# Nanobody mutations at a helix, loop and sheet surface

The target was a protein from Alphaproteobacteria annotated as RNA signal recognition particle, possibly a single domain of it.

Target sequence: MPYFDFFLAPVADARRADYETFVATMQDQFIGYGATEVVDCWGDDVPEGKLTSLPLAVKLAEGETVAAGYVVWPSKAARDAGWAKMMSEENPGDMPFDGKRMIFGGFSEIKRTSA

Starting nanobody (VHH): QVQLQESGGGLVQAGGSLRLSCTTSGMTLIFYIMSWFRQAPGEEREFVGAIRVMSDSIDYADSVEGRFTISRDNAKNTFYLQMNSLKTEDTAVYYCARASPFVPDIRNPDSYPLWGQGTQVTVSS

Predicted starting complex, target first:
Amino acid sequence: MPYFDFFLAPVADARRADYETFVATMQDQFIGYGATEVVDCWGDDVPEGKLTSLPLAVKLAEGETVAAGYVVWPSKAARDAGWAKMMSEENPGDMPFDGKRMIFGGFSEIKRTSA
Amino acid sequence: QVQLQESGGGLVQAGGSLRLSCTTSGMTLIFYIMSWFRQAPGEEREFVGAIRVMSDSIDYADSVEGRFTISRDNAKNTFYLQMNSLKTEDTAVYYCARASPFVPDIRNPDSYPLWGQGTQVTVSS
Repeated sequence: MPYFDFFLAPVADARRADYETFVATMQDQFIGYGATEVVDCWGDDVPEGKLTSLPLAVKLAEGETVAAGYVVWPSKAARDAGWAKMMSEENPGDMPFDGKRMIFGGFSEIKRTSA
Repeated sequence: QVQLQESGGGLVQAGGSLRLSCTTSGMTLIFYIMSWFRQAPGEEREFVGAIRVMSDSIDYADSVEGRFTISRDNAKNTFYLQMNSLKTEDTAVYYCARASPFVPDIRNPDSYPLWGQGTQVTVSS
């Protein structure tokens, strides 16, 4: 069963170009570690919310946009192996956003429907 | 290949202090957990503390909380274990270890695919 890692991060609007470069590099690395698909998105029409919301979840500040993305793996075992391989291999990394406010997690696919 | 290297071990009197370092040999992503474990002769590796590098969230074993402090220097890819108020029970080989942020149990040595070689800490009475 396919397995997903979802990410949300607050990114300063002024750092959008740096963020696009960062995610392009990360996508290539995830594919190299055995991921089957990687998608990264820039917030456009994101509700503010009251009790909770995507902006509230990442403690979004003025001048920032919520960025969201996901990594698809062929299985949880493949995802765990890919992350373990990443821990043992050298790769460059510099995050153009506040990593302390990034949230993420692993999710099992329940159902997939395609047009 | 990324390697972890501990240093700073040695002999110290009870009540004293010692700082251990763990240095990464290559450039790496910041998406990981770095942990300190220790092992006394004839015993299993015991969790000491962990830092989630992205968030700087830190957890300690109950036996060391208040006495040991984990910190890091991002520019040097170096992590520190500051050990204060040392006791003879703290005598062990100390290891640093690295795992993905998705490990189910950060306190379990089996969660860690990457380990340093260890540094000996001896606390005399």

The site comprised a target helix bearing W83 and M87, the loop from E89 to M95, a stretch around K100 and M102, and strands bearing D5 and F104. Every binding outcome came from a predicted interface, so structures and outcomes were computed, not measured. Numbering is sequential along each chain rather than by an antibody scheme, and residues belong to the nanobody unless assigned to the target.

## CDR1 and CDR2 beside the target loop

The first candidate combined G26→K, T28→I and L29→F in CDR1. G26 had grazed target E90, T28 had grazed target N91 and G93, and L29 had rested against target M26. The calculation disfavored it relative to the start. No reliable pose emerged, so the cause was unclear, although three enlarged residues may have crowded the loop.

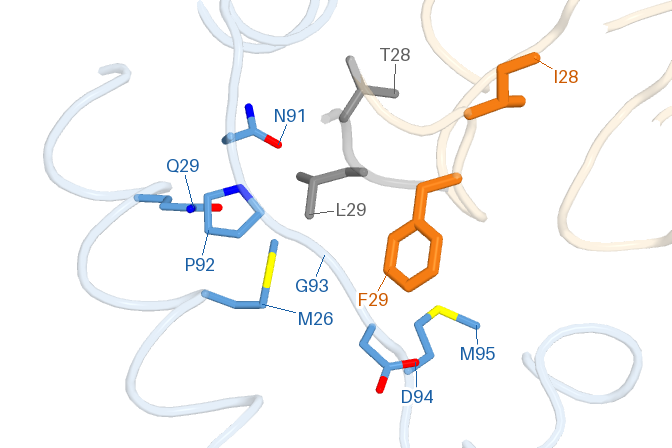
L29→F and T28→I laid onto the earlier pose near target M26, N91 and G93, with old side chains gray, new ones orange and target residues blue. The close-ups each come from a single predicted structure, whose polar contacts are dashed; some don't hold up in repeat predictions, and the text doesn't count them.

The next candidate paired L29→S with M54→L in CDR2. L29 had touched target M26, while M54 had lain against target M102 and F104 and made a backbone hydrogen bond to target K100. The result was a predicted gain, and both mutations were carried forward. S29 hydrogen-bonded to target N91, L54 contacted target G99, M102 and F104, and F31 now reached target F7. A small polar residue plausibly suited the target loop, but neither mutation was tested alone.

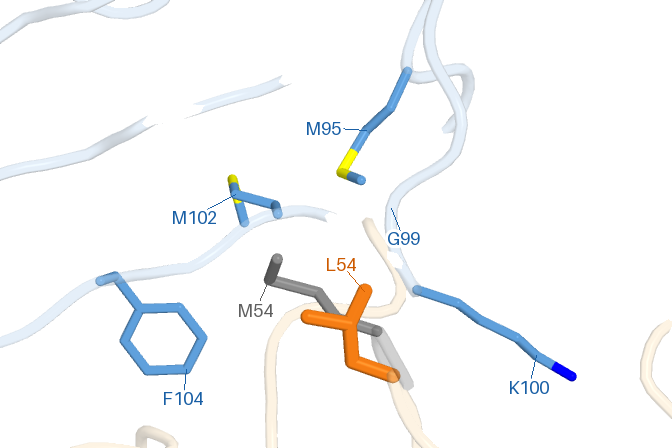
M54→L beside target G99, K100, M102 and F104.

I30→G removed a side chain that had no steady target contact in the best design so far. It was favored by the calculation and retained. G30 only brushed target M95, but contacts shifted elsewhere: R98 bonded to the backbone of target E90 and L114 met target S88, while V2 and M27 lost backbone bonds to the target. Glycine may have let CDR1 settle more easily, since its own contacts did not explain the gain.

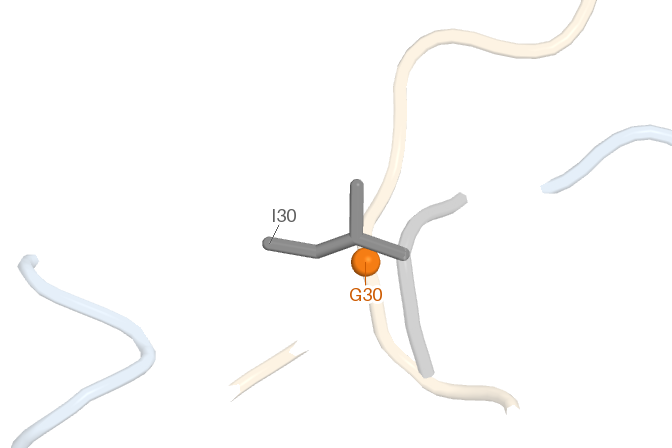
I30→G, with no target residue close enough to be drawn.

## The hydrophobic face around target W83 and F104

S100→D, F102→R and L114→Q were introduced together in CDR3. S100 had lain against target W83 and M87, F102 among target D5, F7, R79, W83, F104 and G105, and L114 against target S88. A large predicted loss followed, and the nanobody could not be placed with confidence. Two new charges on a mostly nonpolar surface, along with removal of an aromatic ring, were a likely cause.

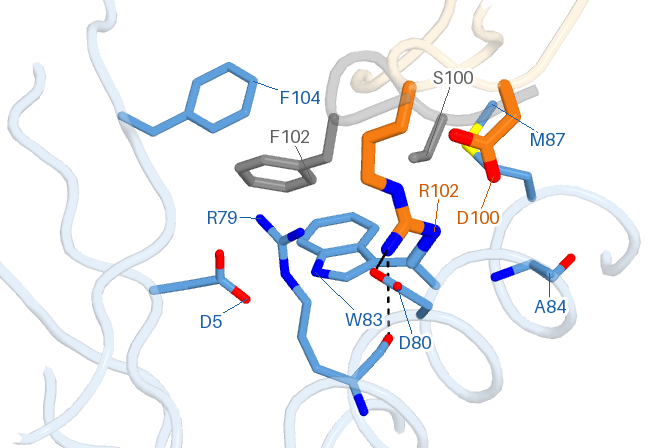
F102→R and S100→D near target D5, R79, W83, M87 and F104.

Another candidate carried T28→S, L54→W and S100→P. T28 had lacked a steady partner, L54 had by then touched target M95, G99 and M102, and S100 had touched target W83 and M87. The calculation favored the set, which became the best design so far. S28 grazed target N91, W54 covered target M102 and F104, and P100 kept the partners of the serine. S29 gained a bond to the backbone of target D94, while D56 lost its salt bridge to target K100. The broad indole or a stiffer CDR3 may have helped, though their contributions were not separated.

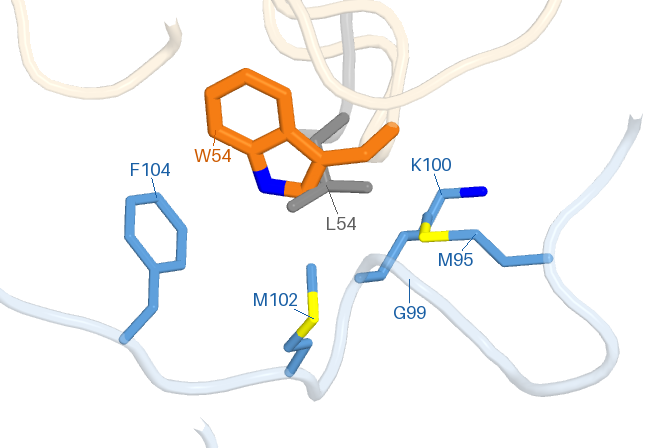
L54→W beside target M95, G99, M102 and F104.

F31→K, W54→I and D56→Y were tested next. F31 had nestled against target F7, W83, M102 and F104, W54 had shared the last two, and D56 had held no stable contact. This candidate was strongly disfavored and gave no dependable pose. Placing a charged lysine among hydrophobic side chains was probably costly, although the CDR2 mutations could have contributed.

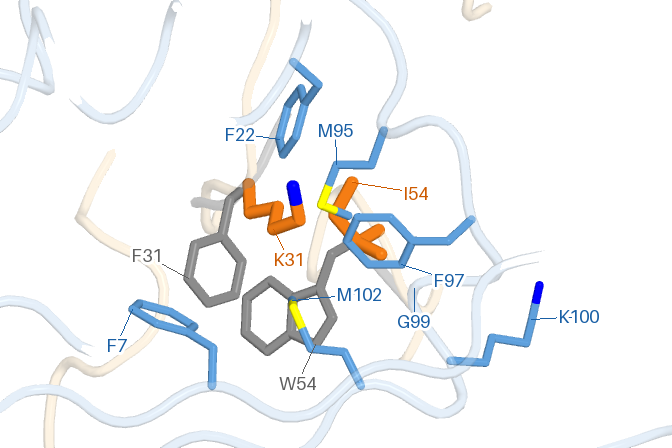
F31→K and W54→I laid onto the earlier pose near target F7, K100 and M102.

F31→L, P100→I and L114→F exchanged one set of nonpolar residues for another. F31 had contacted the target's aromatic cluster of F7, W83 and F104, P100 had met target W83 and M87, and L114 had met target M87. The predicted loss was large. The model settled on no clear placement, suggesting that this surface required particular shapes as well as hydrophobicity.

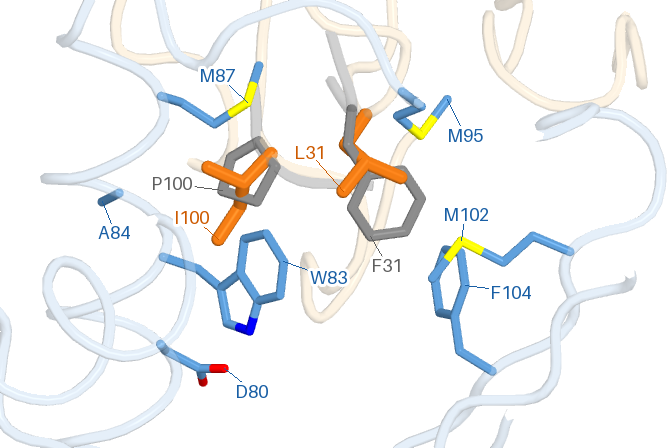
F31→L and P100→I near target W83, M87, M102 and F104.

A99→V was combined with F102→G. A99 had only skimmed target M87, whereas F102 had spanned the target's helix and strands, including R79, W83, F7 and F104. The calculation strongly disfavored the pair, and the binding mode became uncertain. Glycine presumably left the space of the phenyl ring empty, and the branched valine may also have disturbed CDR3.

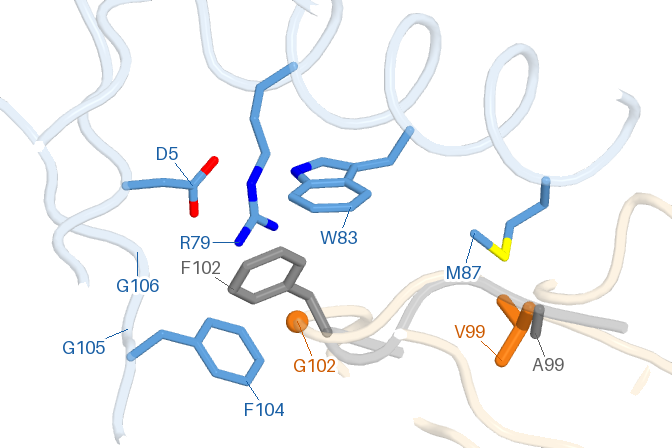
F102→G and A99→V near target D5, R79, W83, M87 and F104.

## CDR1 and the rim from target N91 to K100

Y32→R and S55→D replaced a tyrosine lying on target M87 and N91 and a serine touching target K100. They produced a large predicted loss. R32 still contacted target M87 and hydrogen-bonded to target N91, but D55 hardly reached target K100 and formed no salt bridge. S29 lost its bond to the backbone of target D94, and F102 lost contact with target D5. The new charges apparently offered too little to offset these disturbances.

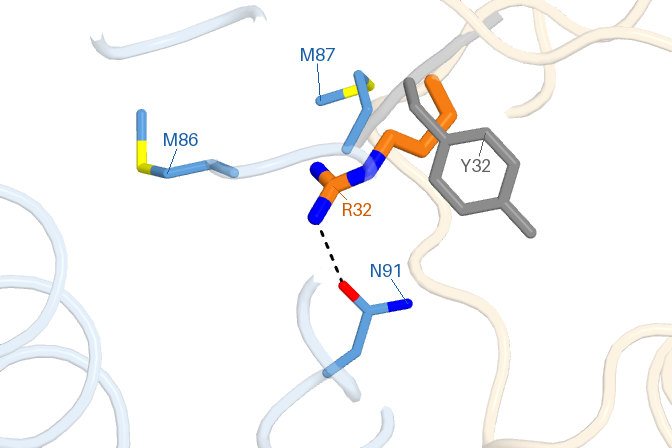
Y32→R beside target M86, M87 and N91.

The following candidate joined S29→N to F31→M. S29 had hydrogen-bonded to target N91 and D94, and F31 had touched target F7, W83, M102 and F104. The pair was disfavored by the calculation. N29 made only glancing contacts, and M31 kept the partners of the phenylalanine except target F7, which F102 also lost. Either the missing loop bonds or the poorer aromatic packing could have been responsible.

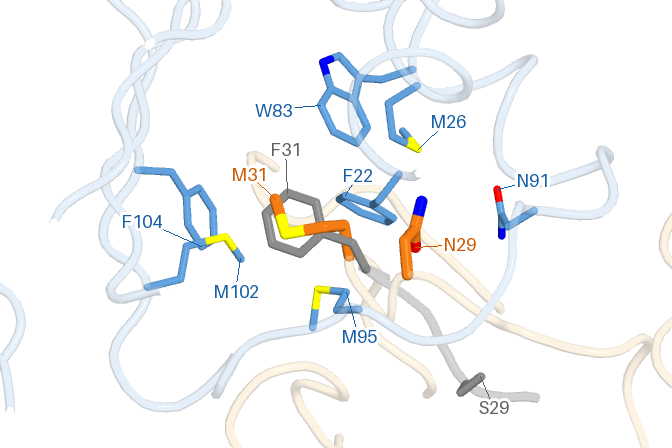
F31→M and S29→N near target M26, W83, N91, M102 and F104.

S29→G, G30→P and F31→W altered consecutive CDR1 positions. S29 had bonded to target N91 and D94, G30 had brushed target N91, and F31 had sat in the target's aromatic cluster. The outcome was a large predicted loss. G29 made backbone bonds to target N91 and P92, P30 met target M95, and W31 contacted target W83, M102 and F104. These residues no longer engaged target D94 or F7, so the loop seemed to have traded useful contacts for less useful ones.

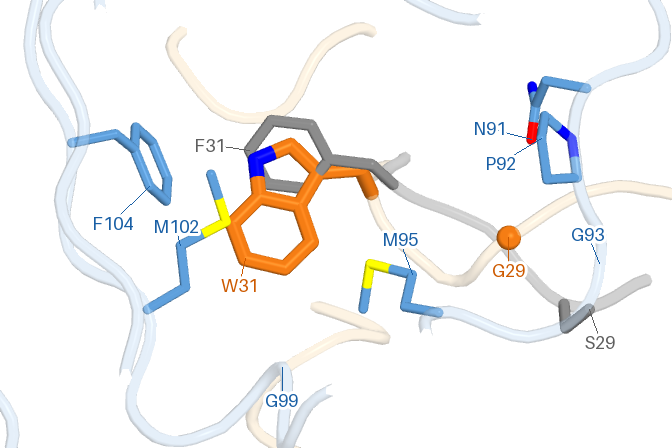
F31→W and S29→G near target N91, P92, M95, M102 and F104.

## The target helix and adjoining strands

P113→K changed a single CDR3 residue that had rested on target A84 and M87. It was strongly disfavored by the calculation. K113 scarcely touched target A84 and had no contact with target M87, while V2 and S29 also lost contacts. The compact proline ring probably both fitted this nonpolar part of the helix and held CDR3 in shape, roles poorly suited to a flexible, charged chain.

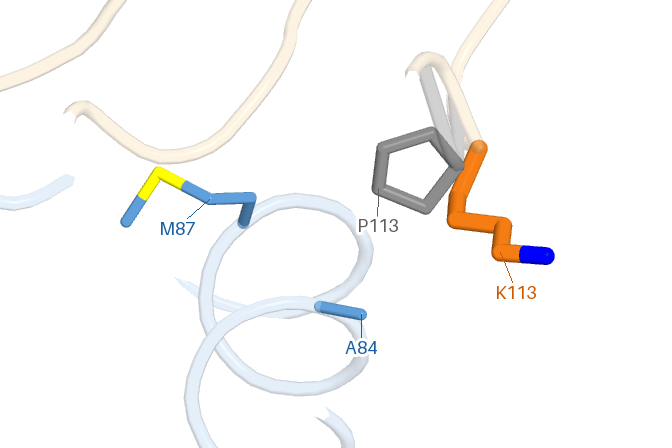
P113→K beside target A84 and M87.

F31→L was then made alone, at the position touching target F7, W83, M102 and F104. A predicted loss resulted. L31 retained target W83 and M102 but reached neither target phenylalanine, and S29 lost its hydrogen bonds to target D94. Leucine appeared too short to replace the flat ring. The loss was smaller than when P100→I and L114→F had accompanied it, implying that at least one of those had added harm.

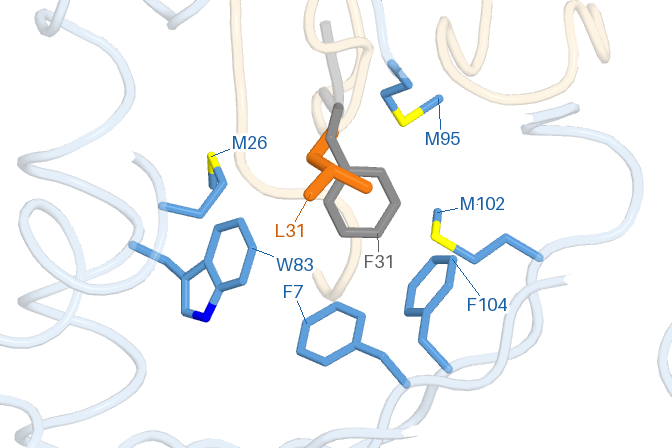
F31→L among target F7, W83, M102 and F104.

G30→T was paired with R98→E. G30 had lightly touched target N91, while R98 had lain along target M87 and hydrogen-bonded to the backbone of target M87 and E89. The calculation returned a large loss and no trustworthy pose. Arginine can donate hydrogen bonds to carbonyls exposed at the end of a helix, whereas glutamate would tend to repel them. That was a plausible cause, although threonine may also have constrained CDR1.

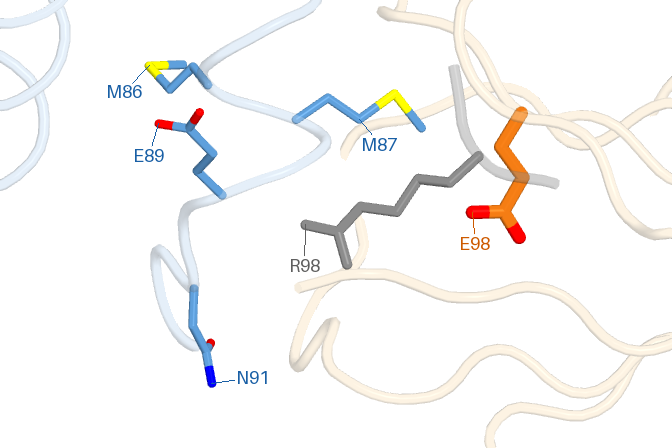
R98→E near target M86, M87, E89 and N91.

## The target loop and the neighboring hydrophobic face

S28→T restored the starting residue at a position that had only grazed target N91. The prediction was essentially unchanged, and S28 stayed. T28 had no steady partner, consistent with a peripheral position. The earlier gain that included T28→S therefore more likely came from L54→W, S100→P or both.

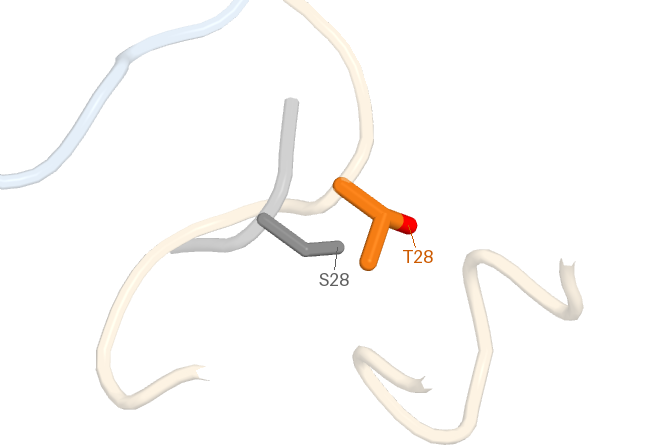
S28→T, with no target residue near enough to be shown.

A99→M, P100→I and F102→T were combined in CDR3. A99 had skimmed target M87, P100 had rested on target W83 and M87, and F102 had bridged the target's helix and strands. The set was strongly disfavored, with no well-defined complex predicted. Threonine probably could not fill the space of the phenyl ring, and the bulkier residues at 99 and 100 may have crowded the target helix.

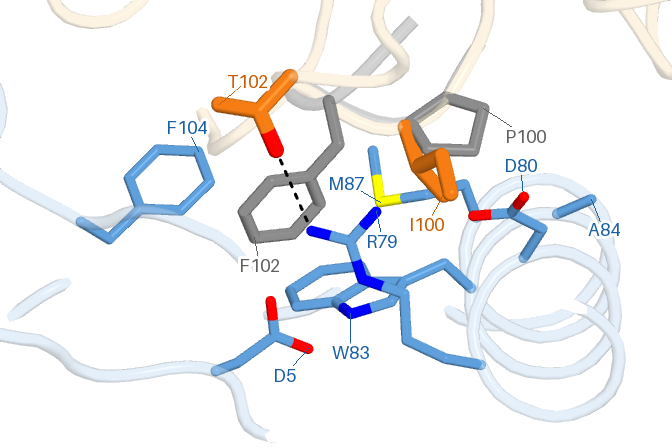
F102→T and P100→I near target D5, R79, W83, M87 and F104.

F31→D and Y32→L replaced adjacent rings, the first of which had faced the target's aromatic cluster and the second target M87 and N91. This brought a large predicted loss and left the pose unresolved. Burying an aspartate without a compensating partner was the likeliest penalty, though the effect of losing the tyrosine was not isolated.

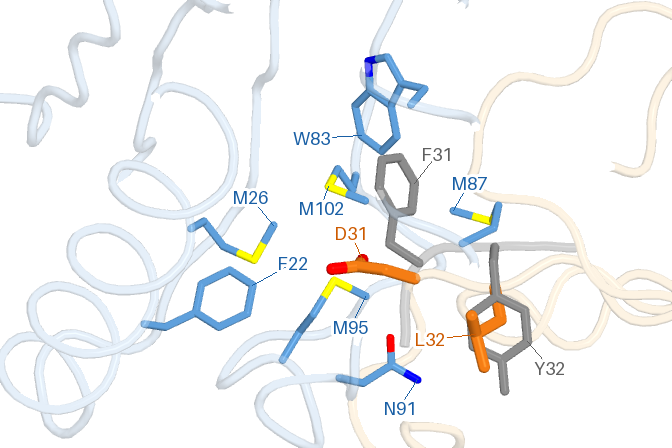
F31→D and Y32→L laid onto the earlier pose near target W83, M87, N91 and M102.

S29→N was examined by itself, replacing the serine that had bonded to target N91 and D94. The calculation showed no clear preference, and S29 was kept. N29 also hydrogen-bonded to both residues, suggesting that either small polar side chain could serve. This pointed to F31→M, alone or in combination with the asparagine, as the source of the earlier loss with that pair.

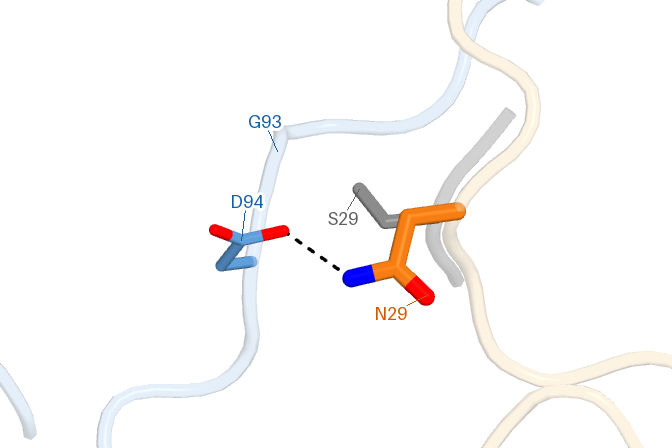
S29→N beside target G93 and D94.

## The interface as a whole

The best design overall carried T28→S, L29→S, I30→G, M54→W and S100→P. It showed a large predicted gain over the start, and its interface was modelled with confidence.

Final sequence: QVQLQESGGGLVQAGGSLRLSCTTSGMSSGFYIMSWFRQAPGEEREFVGAIRVWSDSIDYADSVEGRFTISRDNAKNTFYLQMNSLKTEDTAVYYCARAPPFVPDIRNPDSYPLWGQGTQVTVSS

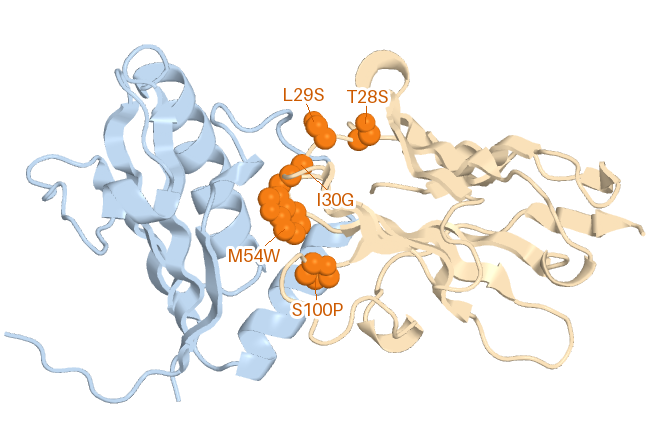
The final complex, with the target pale blue, the nanobody pale orange and side chains that differ from the start as orange spheres.

The predictions favored a binder that covered target F7, W83, M102 and F104 with closely fitting rings, supplied here by F31, W54, P101 and F102. Phenylalanine was preferred to leucine at 31 in a direct comparison. Every candidate that replaced F102 was strongly disfavored, although each carried other mutations too.

Along the target helix, the favored arrangement placed Y32, P100 and P113 against target M87, with R98 donating hydrogen bonds to the target backbone. Of these, only P113 was tested alone. Beside the target loop, the predictions favored serine or asparagine at 29 to bond with target N91 and D94, and glycine over isoleucine at 30, while 28 accepted serine or threonine.

The calculations argued against introducing charges on the hydrophobic face, reversing the charge at 98, or treating nonpolar side chains as interchangeable. They favored shape-matched aromatic and proline packing at the center, with hydrogen-bond donors at the loop and the end of the helix.